The target is an SsgA family sporulation/cell division regulator from Streptomyces.

Target sequence: MTITQPLRMSLIFSDTEVPIPAVLIYHSRDPYAVLLDTNMGTESHAVWTFARDLLADGISAPGSVGDGDVRIMRHAYGAVFMSFTSPEGMALAEVDADDIDAFLTKSYATVPEGTEREHLGMDAELAHLLGEAA

Starting minibinder sequence: SEIQRILSEAFALADAFTQVKKDYRDGKITKKEYMESLRALNATGQSILRKVQKYMKDNDGKMSRSAIKKAGIVLFMLDRILSDIAKLLEILSN

This is the structural model for those sequences.
């Protein structure tokens, strides 16, 4: 089962903010992960994969979470920021917390927290096992 | 404004960090030069951190919503950049 949610997202630069097209995507057969698809149909198109728990933690508590290429911070006044790190540099965005909450509500209704293992597809389960063995 | 200048410094630091990582990855600088550059970027990041913290202290209760947002962005950027530099310096020191 596939869940999609349009995400209101703006890239942050030193002197301006630029809204970009963004969609959150959840596939129940890869139950631990979410996809963020940005700039669809352009040369700037990028897809980021990160943990559903990262997204949930990022909007539920003040402060920043994430240790990899994707980090999330909820500011004291309620705004949510994300950073994306690649060899090309660091991109910063403000994202709409209500859109994230709507997405998480749908994804957790489909695959409840703590039941993710029961929904793993064969390829995702095999990749998880091999990653732990390496 | 002062907070806008601090924000611009944080973006310049991010760009410089990206460039130094690329230069090392591409073999354009030695490990010694890389570590020296990382230490210099760390010092710059610590300076920016002190500036934004002082700004927030001096303007406590008097910051616009825009200034609060910009200060938050600086802190978010520095948290990631300084953490990454520290990890790299630890790895390179082994």
């Amino acid at each position: 089962m596939t869940i999609t949610q349009p995400l209101r997202m703006s890239l942050i630069f030193s002197d301006t903010e630029v809204p970009i097209p963004a969609v959150l995507i959840y596939h129940s057969r890869d139950p631990y992960a979410v996809l963020l698809d940005t700039n669809m149909g352009t040369e700037s198109h990028a897809v980021w994969t990160f943990a559903r728990d990262l997204l949930a933690d990022g909007i539920s508590a003040p402060g920043s979470v994430g240790d990899g290429d994707v980090r999330i911070m909820r500011h004291a006044y309620g705004a949510v920021f994300m950073s994306f790190t690649s060899p090309e540099g660091m991109a910063l965005a403000e994202v709409d917390a209500d859109d994230i909450d709507a997405f998480l509500t749908k994804s957790y209704a489909t695959v409840p927290e703590g039941t993710e293992r029961e929904h793993l597809g064969m390829d995702a389960e095999l990749a998880h096992l091999l990653g732990e063995a390496a | 404004s002062e907070i806008q200048r601090i924000l611009s410094e944080a973006f310049a630091l991010a760009d410089a960090f990206t460039q130094v990582k690329k230069d090392y990855r591409d073999g354009k600088i030695t490990k010694k030069e890389y570590m020296e550059s990382l230490r210099a970027l760390n010092a710059t990041g610590q300076s920016i951190l002190r500036k934004v913290q002082k700004y927030m202290k001096d303007n406590d209760g008097k910051m616009s919503r825009s200034a609060i947002k910009k200060a938050g962005i600086v802190l978010f950027m520095l948290d990631r950049i300084l953490s990454d530099i520290a990890k790299l310096l630890e790895i390179l020191s082994n």

All structures and outcomes below come from a structural model, so they are plausible predictions that no experiment has checked.

What does K21Y+M77G do to the starting design? Binder K21 has no lasting contact with the target, while M77, on the binder's third helix, lies against target M90 and L92.

The candidate is a much poorer predicted binder. Y21 makes no lasting contact either, and G77 only grazes M90. Glycine strips away a hydrophobic side chain and tends to loosen helices, so it is the likelier culprit.

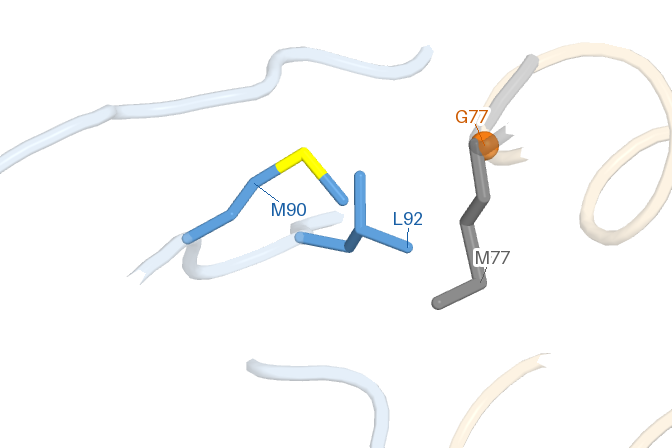
M77G beside target M90 and L92, with the old side chain in gray, the new one in orange and target residues in blue. Only one of the repeated predictions is pictured each time, with dashes for its possible hydrogen bonds; the text goes by what most predictions agree on, which may be fewer bonds.

How does F76M+R80Y fare? Binder F76 nestles among target R71, I72, M73, F81, M82, S83 and L92. Binder R80 hydrogen-bonds to the target's G68 backbone and touches T85, M90 and the similarly charged R71.

It ranks about the same, and the start remains the running best. M76 keeps only M73, F81 and L92, while Y80 hydrogen-bonds to target S64 and rests on R71 and S83. The salt bridge to R71 passes from binder D79 to D84. Relief of charge repulsion at 80 may offset thinner packing at 76.

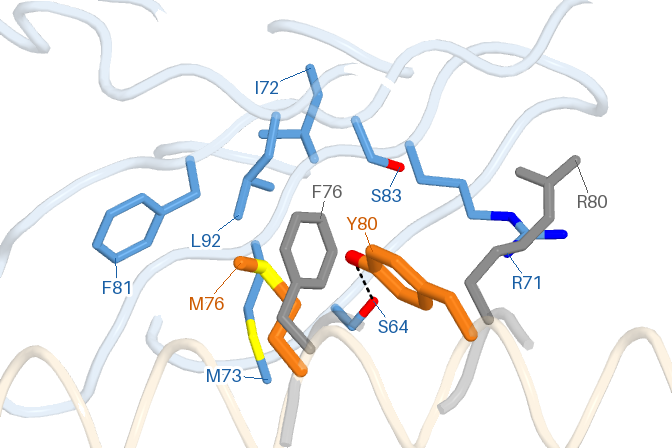
F76M+R80Y with target S64, R71, M73, F81, S83 and L92.

What about F76Y+K87R, which adds a hydroxyl to that enclosed ring and changes a binder lysine that just brushes target D67?

Predicted affinity is far lower. R87 still only brushes D67. Y76 hydrogen-bonds to target S83 and the R71 backbone, but binder K69 loses target F81, and binder I81 loses M90. Making room for the hydroxyl may cost more than its bonds return.

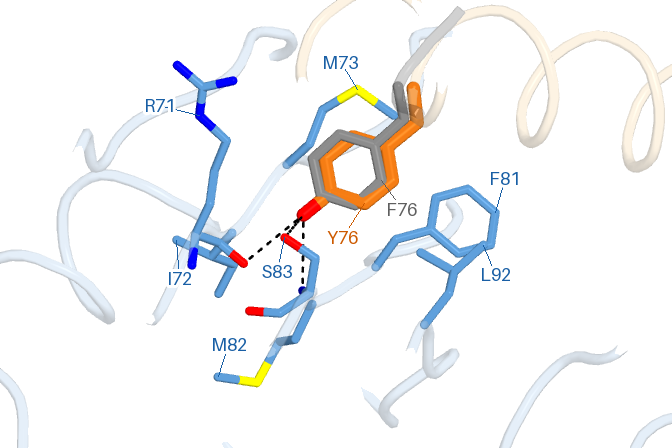
F76Y among target R71, I72, M73, F81, M82, S83 and L92.

Where does K69R+K87H land? Binder K69 forms salt bridges with target E17 and E94 and leans on F81, and K87 has only its faint touch on D67.

Predicted affinity is essentially unchanged, and the edits are not kept. R69 preserves the bridges and the packing, while H87 has no stable contact. Either long, positive side chain seems to suit this acidic patch.

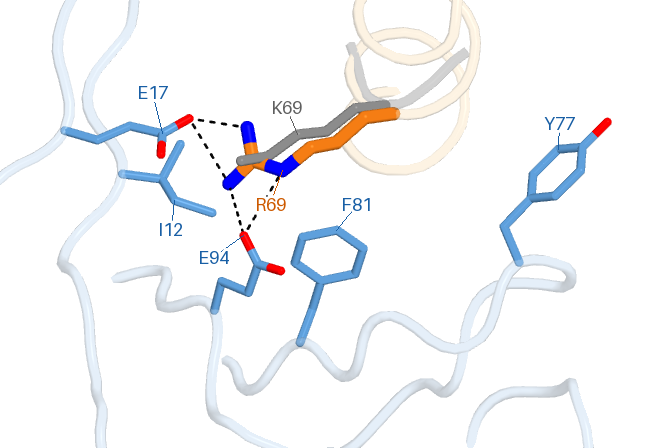
K69R near target E17, F81 and E94.

What follows from D15N+M56Q? Neither residue, on the binder's first and second helices respectively, holds a contact with the target.

The candidate ranks better and becomes the running best, carrying both edits forward. Neither new residue engages the target, and binder M77 even slips off M90. The contacts do not explain the gain, and neither edit can be credited alone.

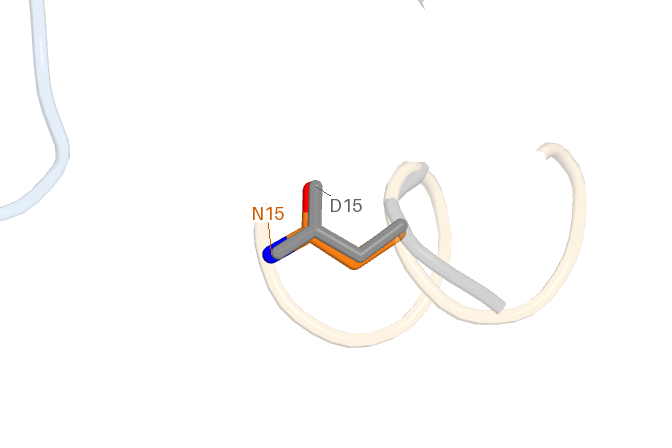
D15N, with no target residue near enough to be drawn.

How does F76E+R80Q compare with this running best? Binder F76 fills its largely hydrophobic pocket, now touching target S64 too, and R80 hydrogen-bonds to target G68 and T85 beside R71.

It ranks far worse. The model cannot place the binder with confidence, so there are no new contacts to read. Burying a carboxylate where the phenyl ring sat is probably the main penalty.

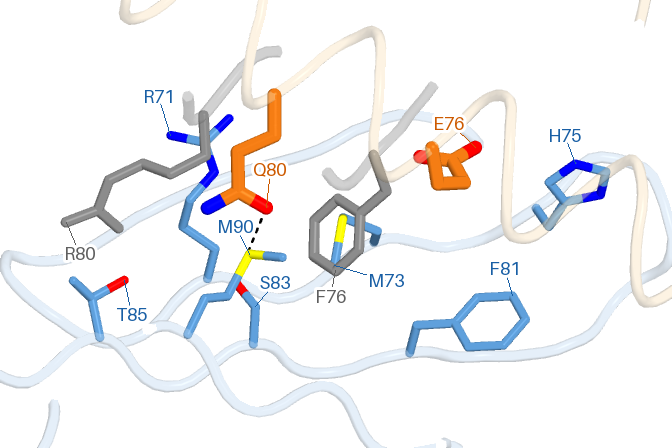
F76E+R80Q with target R71, M73, F81, S83, T85 and M90.

What happens with I68T+M77S? Binder I68 rests on target Y77, and binder M77 on target L92.

This is a poorer predicted binder. T68 still reaches Y77, but S77 merely skims M90 and L92, and binder F11 loses L92. As with glycine, a small residue at 77 likely leaves this hydrophobic surface poorly covered, though T68 may contribute.

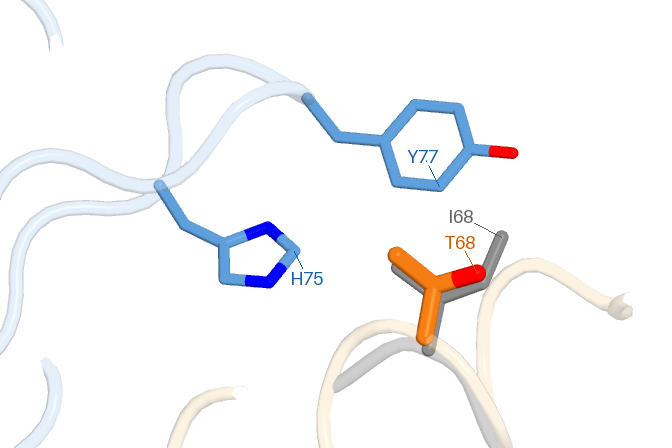
I68T near target H75 and Y77.

What is the effect of I73F+F76Q? Binder I73 sits against target I12 and F81, and the pocket around binder F76 includes that same F81.

Predicted affinity drops sharply, and no reliable binding arrangement emerges. A polar amide is probably a poor substitute for the ring at 76, and a larger residue at 73 may crowd its neighbors. The two effects cannot be separated here.

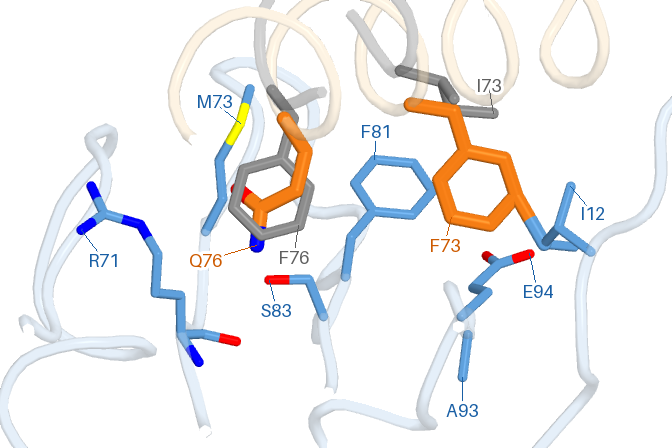
I73F+F76Q with target I12, R71, M73, F81, S83 and E94.

How does the design respond to F11I+M77R? Binder F11, on the first helix, covers target I12, F13, S14 and L92, and M77 also touches L92.

The candidate is a far poorer predicted binder, and its position on the target is uncertain. Isoleucine lacks the ring's reach, and arginine brings charge to a nonpolar patch, so either could undo the packing around L92.

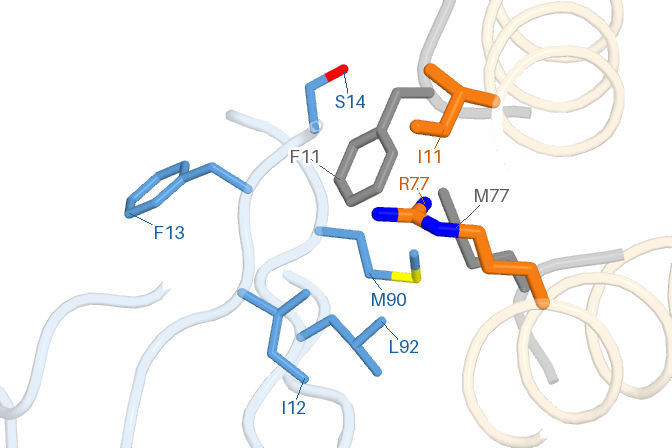
F11I+M77R with target I12, F13, S14, M90 and L92.

What does F76Q+R80F give? It takes the ring out of the binder's pocket position and puts one in place of R80, which lies on target R71, T85 and M90.

It ranks much worse. F80 settles on target R71, S83 and M90, but Q76 retains only M73. Binder F11 also loses L92, and K69 loses F81. A ring one helical turn away apparently cannot compensate for a poorly filled pocket.

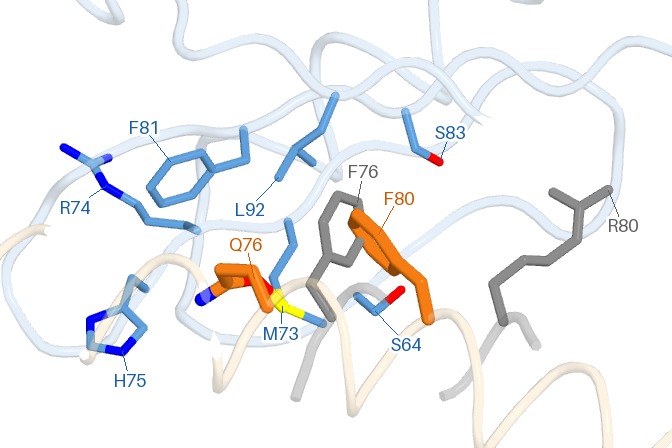
F76Q+R80F with target S64, M73, H75, F81, S83 and L92.

What comes of K69Y+F76Y? Binder K69 pairs with target E17 and E94, and F76 sits in the pocket lined by target M73, F81 and L92.

Predicted affinity is much lower. Y69 trades the salt bridges for neutral hydrogen bonds to the same glutamates. Y76 again bonds to S83 and the R71 backbone, while binder F11 loses L92 and R80 loses T85. Tyrosine at 76 is common to this loss and an earlier one, which casts suspicion on it, but the missing charge may matter too.

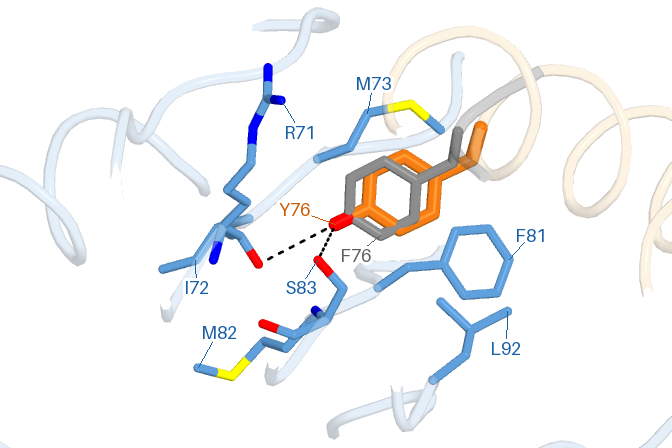
F76Y with target R71, M73, F81, M82, S83 and L92.

Where does F76L+K87D rank? Binder F76 reaches across its pocket to target S64, I72, M82 and S83, while K87 scarcely meets target D67.

It ranks far below the running best. L76 keeps only R71, M73, F81 and L92, D87 has no lasting contact, and binder R80 stops packing against R71 and T85. Hydrophobicity alone seems insufficient at 76, where branched leucine may fit less well than a flat ring or flexible methionine.

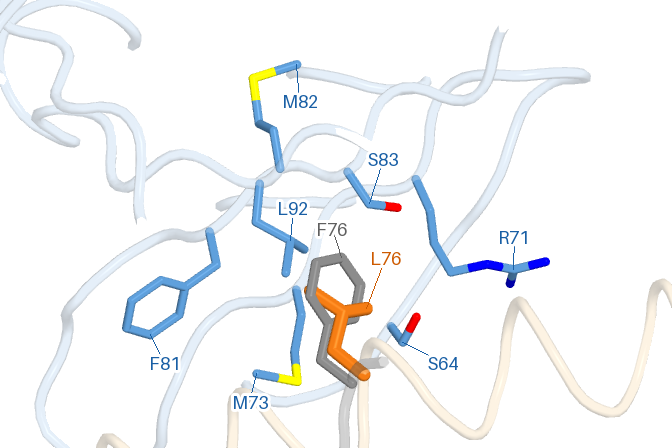
F76L among target S64, R71, M73, F81, M82, S83 and L92.

What does R80V+L82F change? Binder R80 hydrogen-bonds to target G68 and T85, with its positive charge near target R71. Binder L82 has no regular contact with the target.

The candidate is a much better predicted binder, and both edits join the running best. V80 lies against R71 and M90, while F82 stays off the interface. Binder M77 regains M90, R65 meets target Y77, and D79 swaps its bridge to R71 for a hydrogen bond to S64. Removing the repulsion between arginines plausibly outweighs the lost bonds, although F82 could help within the binder's fold.

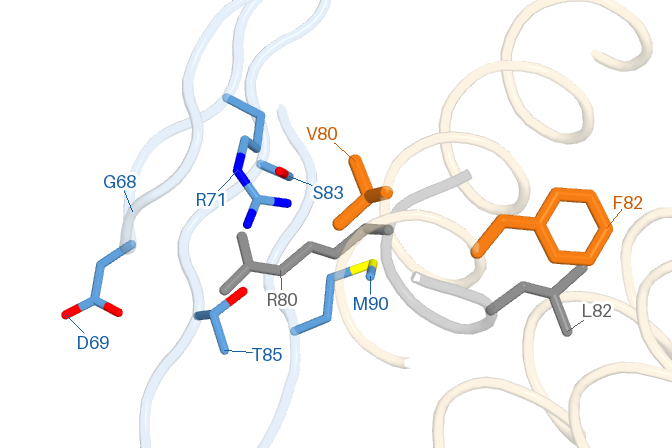
R80V+L82F with target G68, R71, S83, T85 and M90.

How does F11Q+D79N perform from here? Binder F11 spans target I12, F13, S14 and L92, and D79 has its hydrogen bond to target S64.

Predicted affinity falls steeply. Q11 makes only glancing contact with S14, as does N79 with S64. Binder L7 now meets S14, but S8 loses its hydrogen bond there. Losing the ring's hydrophobic cover is the likelier cause, consistent with the earlier candidate containing F11I.

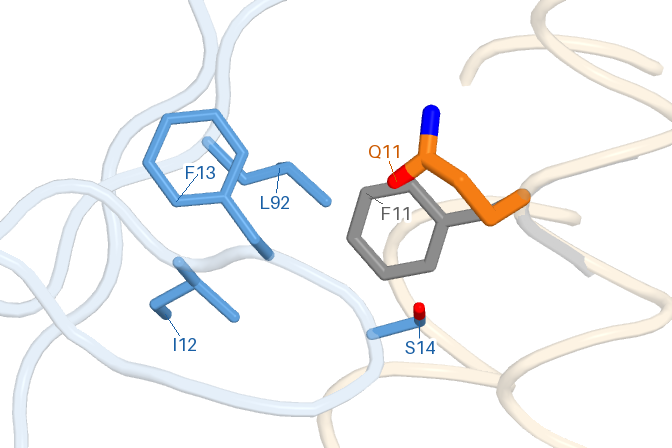
F11Q beside target I12, F13, S14 and L92.

What is the result of R25K+F76L, with valine now at 80? Binder R25 only grazes target P87, and F76 retains its full pocket.

The candidate ranks far worse. K25 has no stable contact, L76 holds just target M73, F81 and L92, and binder R65 leaves Y77. Since the edit at 25 is mild and peripheral, an underfilled pocket is the most likely explanation.

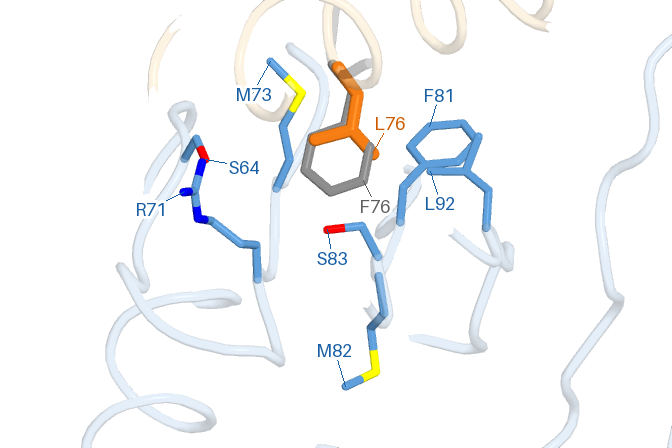
F76L with target S64, R71, M73, F81, M82, S83 and L92.

What does I81H+D84Y do? Binder I81 presses on target M90, and binder D84 forms a salt bridge with target R71.

This is a poorer predicted binder. H81 no longer holds M90, Y84 rests on target T85 without the bridge, and binder T18 loses target G89. Giving up either the hydrophobic contact or the charge pair could account for the decline.

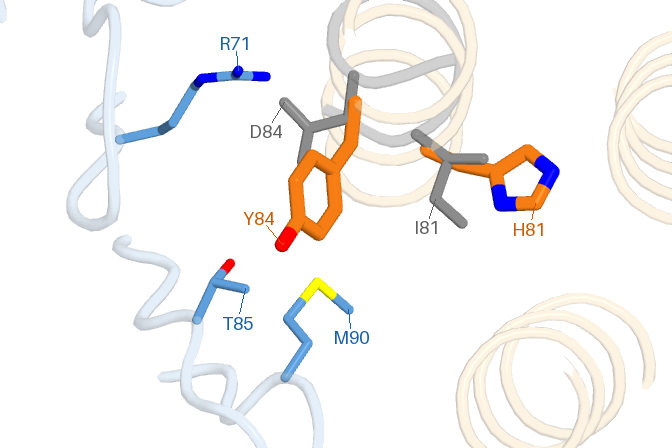
I81H+D84Y with target R71, T85 and M90.

The best design overall carries D15N+M56Q+R80V+L82F. It ranks far better than the start, and its modelled interface is confident.

Final sequence: SEIQRILSEAFALANAFTQVKKDYRDGKITKKEYMESLRALNATGQSILRKVQKYQKDNDGKMSRSAIKKAGIVLFMLDVIFSDIAKLLEILSN

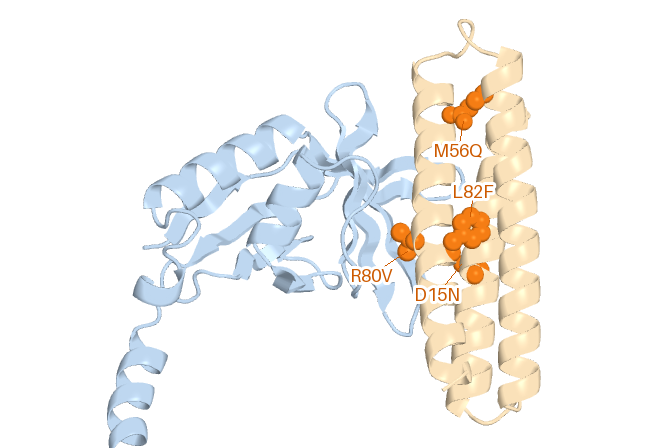
The final complex, with the target in pale blue, the binder in pale orange and side chains that differ from the start as orange spheres.

The predictions favor a binder that covers the target's hydrophobic strand surface with its third helix, supported by the first. Binder position 76 is central, preferring phenylalanine against target M73, F81 and L92. Methionine is tolerated there alongside R80Y, but every candidate with leucine, tyrosine, glutamine or glutamate ranks far worse. Binder F11 supplies another ring over target I12, F13 and L92, while I73, M77 and I81 provide nonpolar cover from I12 and F81 across to M90.

Around this core, the predictions favor lysine or arginine at binder 69, facing target E17 and E94. Near target R71, they favor a compact nonpolar residue at 80 and an aspartate at 84. Because edits come in pairs, these preferences remain inferences. The changes to avoid are shrinking or charging position 77, replacing the ring at 11, and trading snug hydrophobic packing at 76 for extra hydrogen bonds.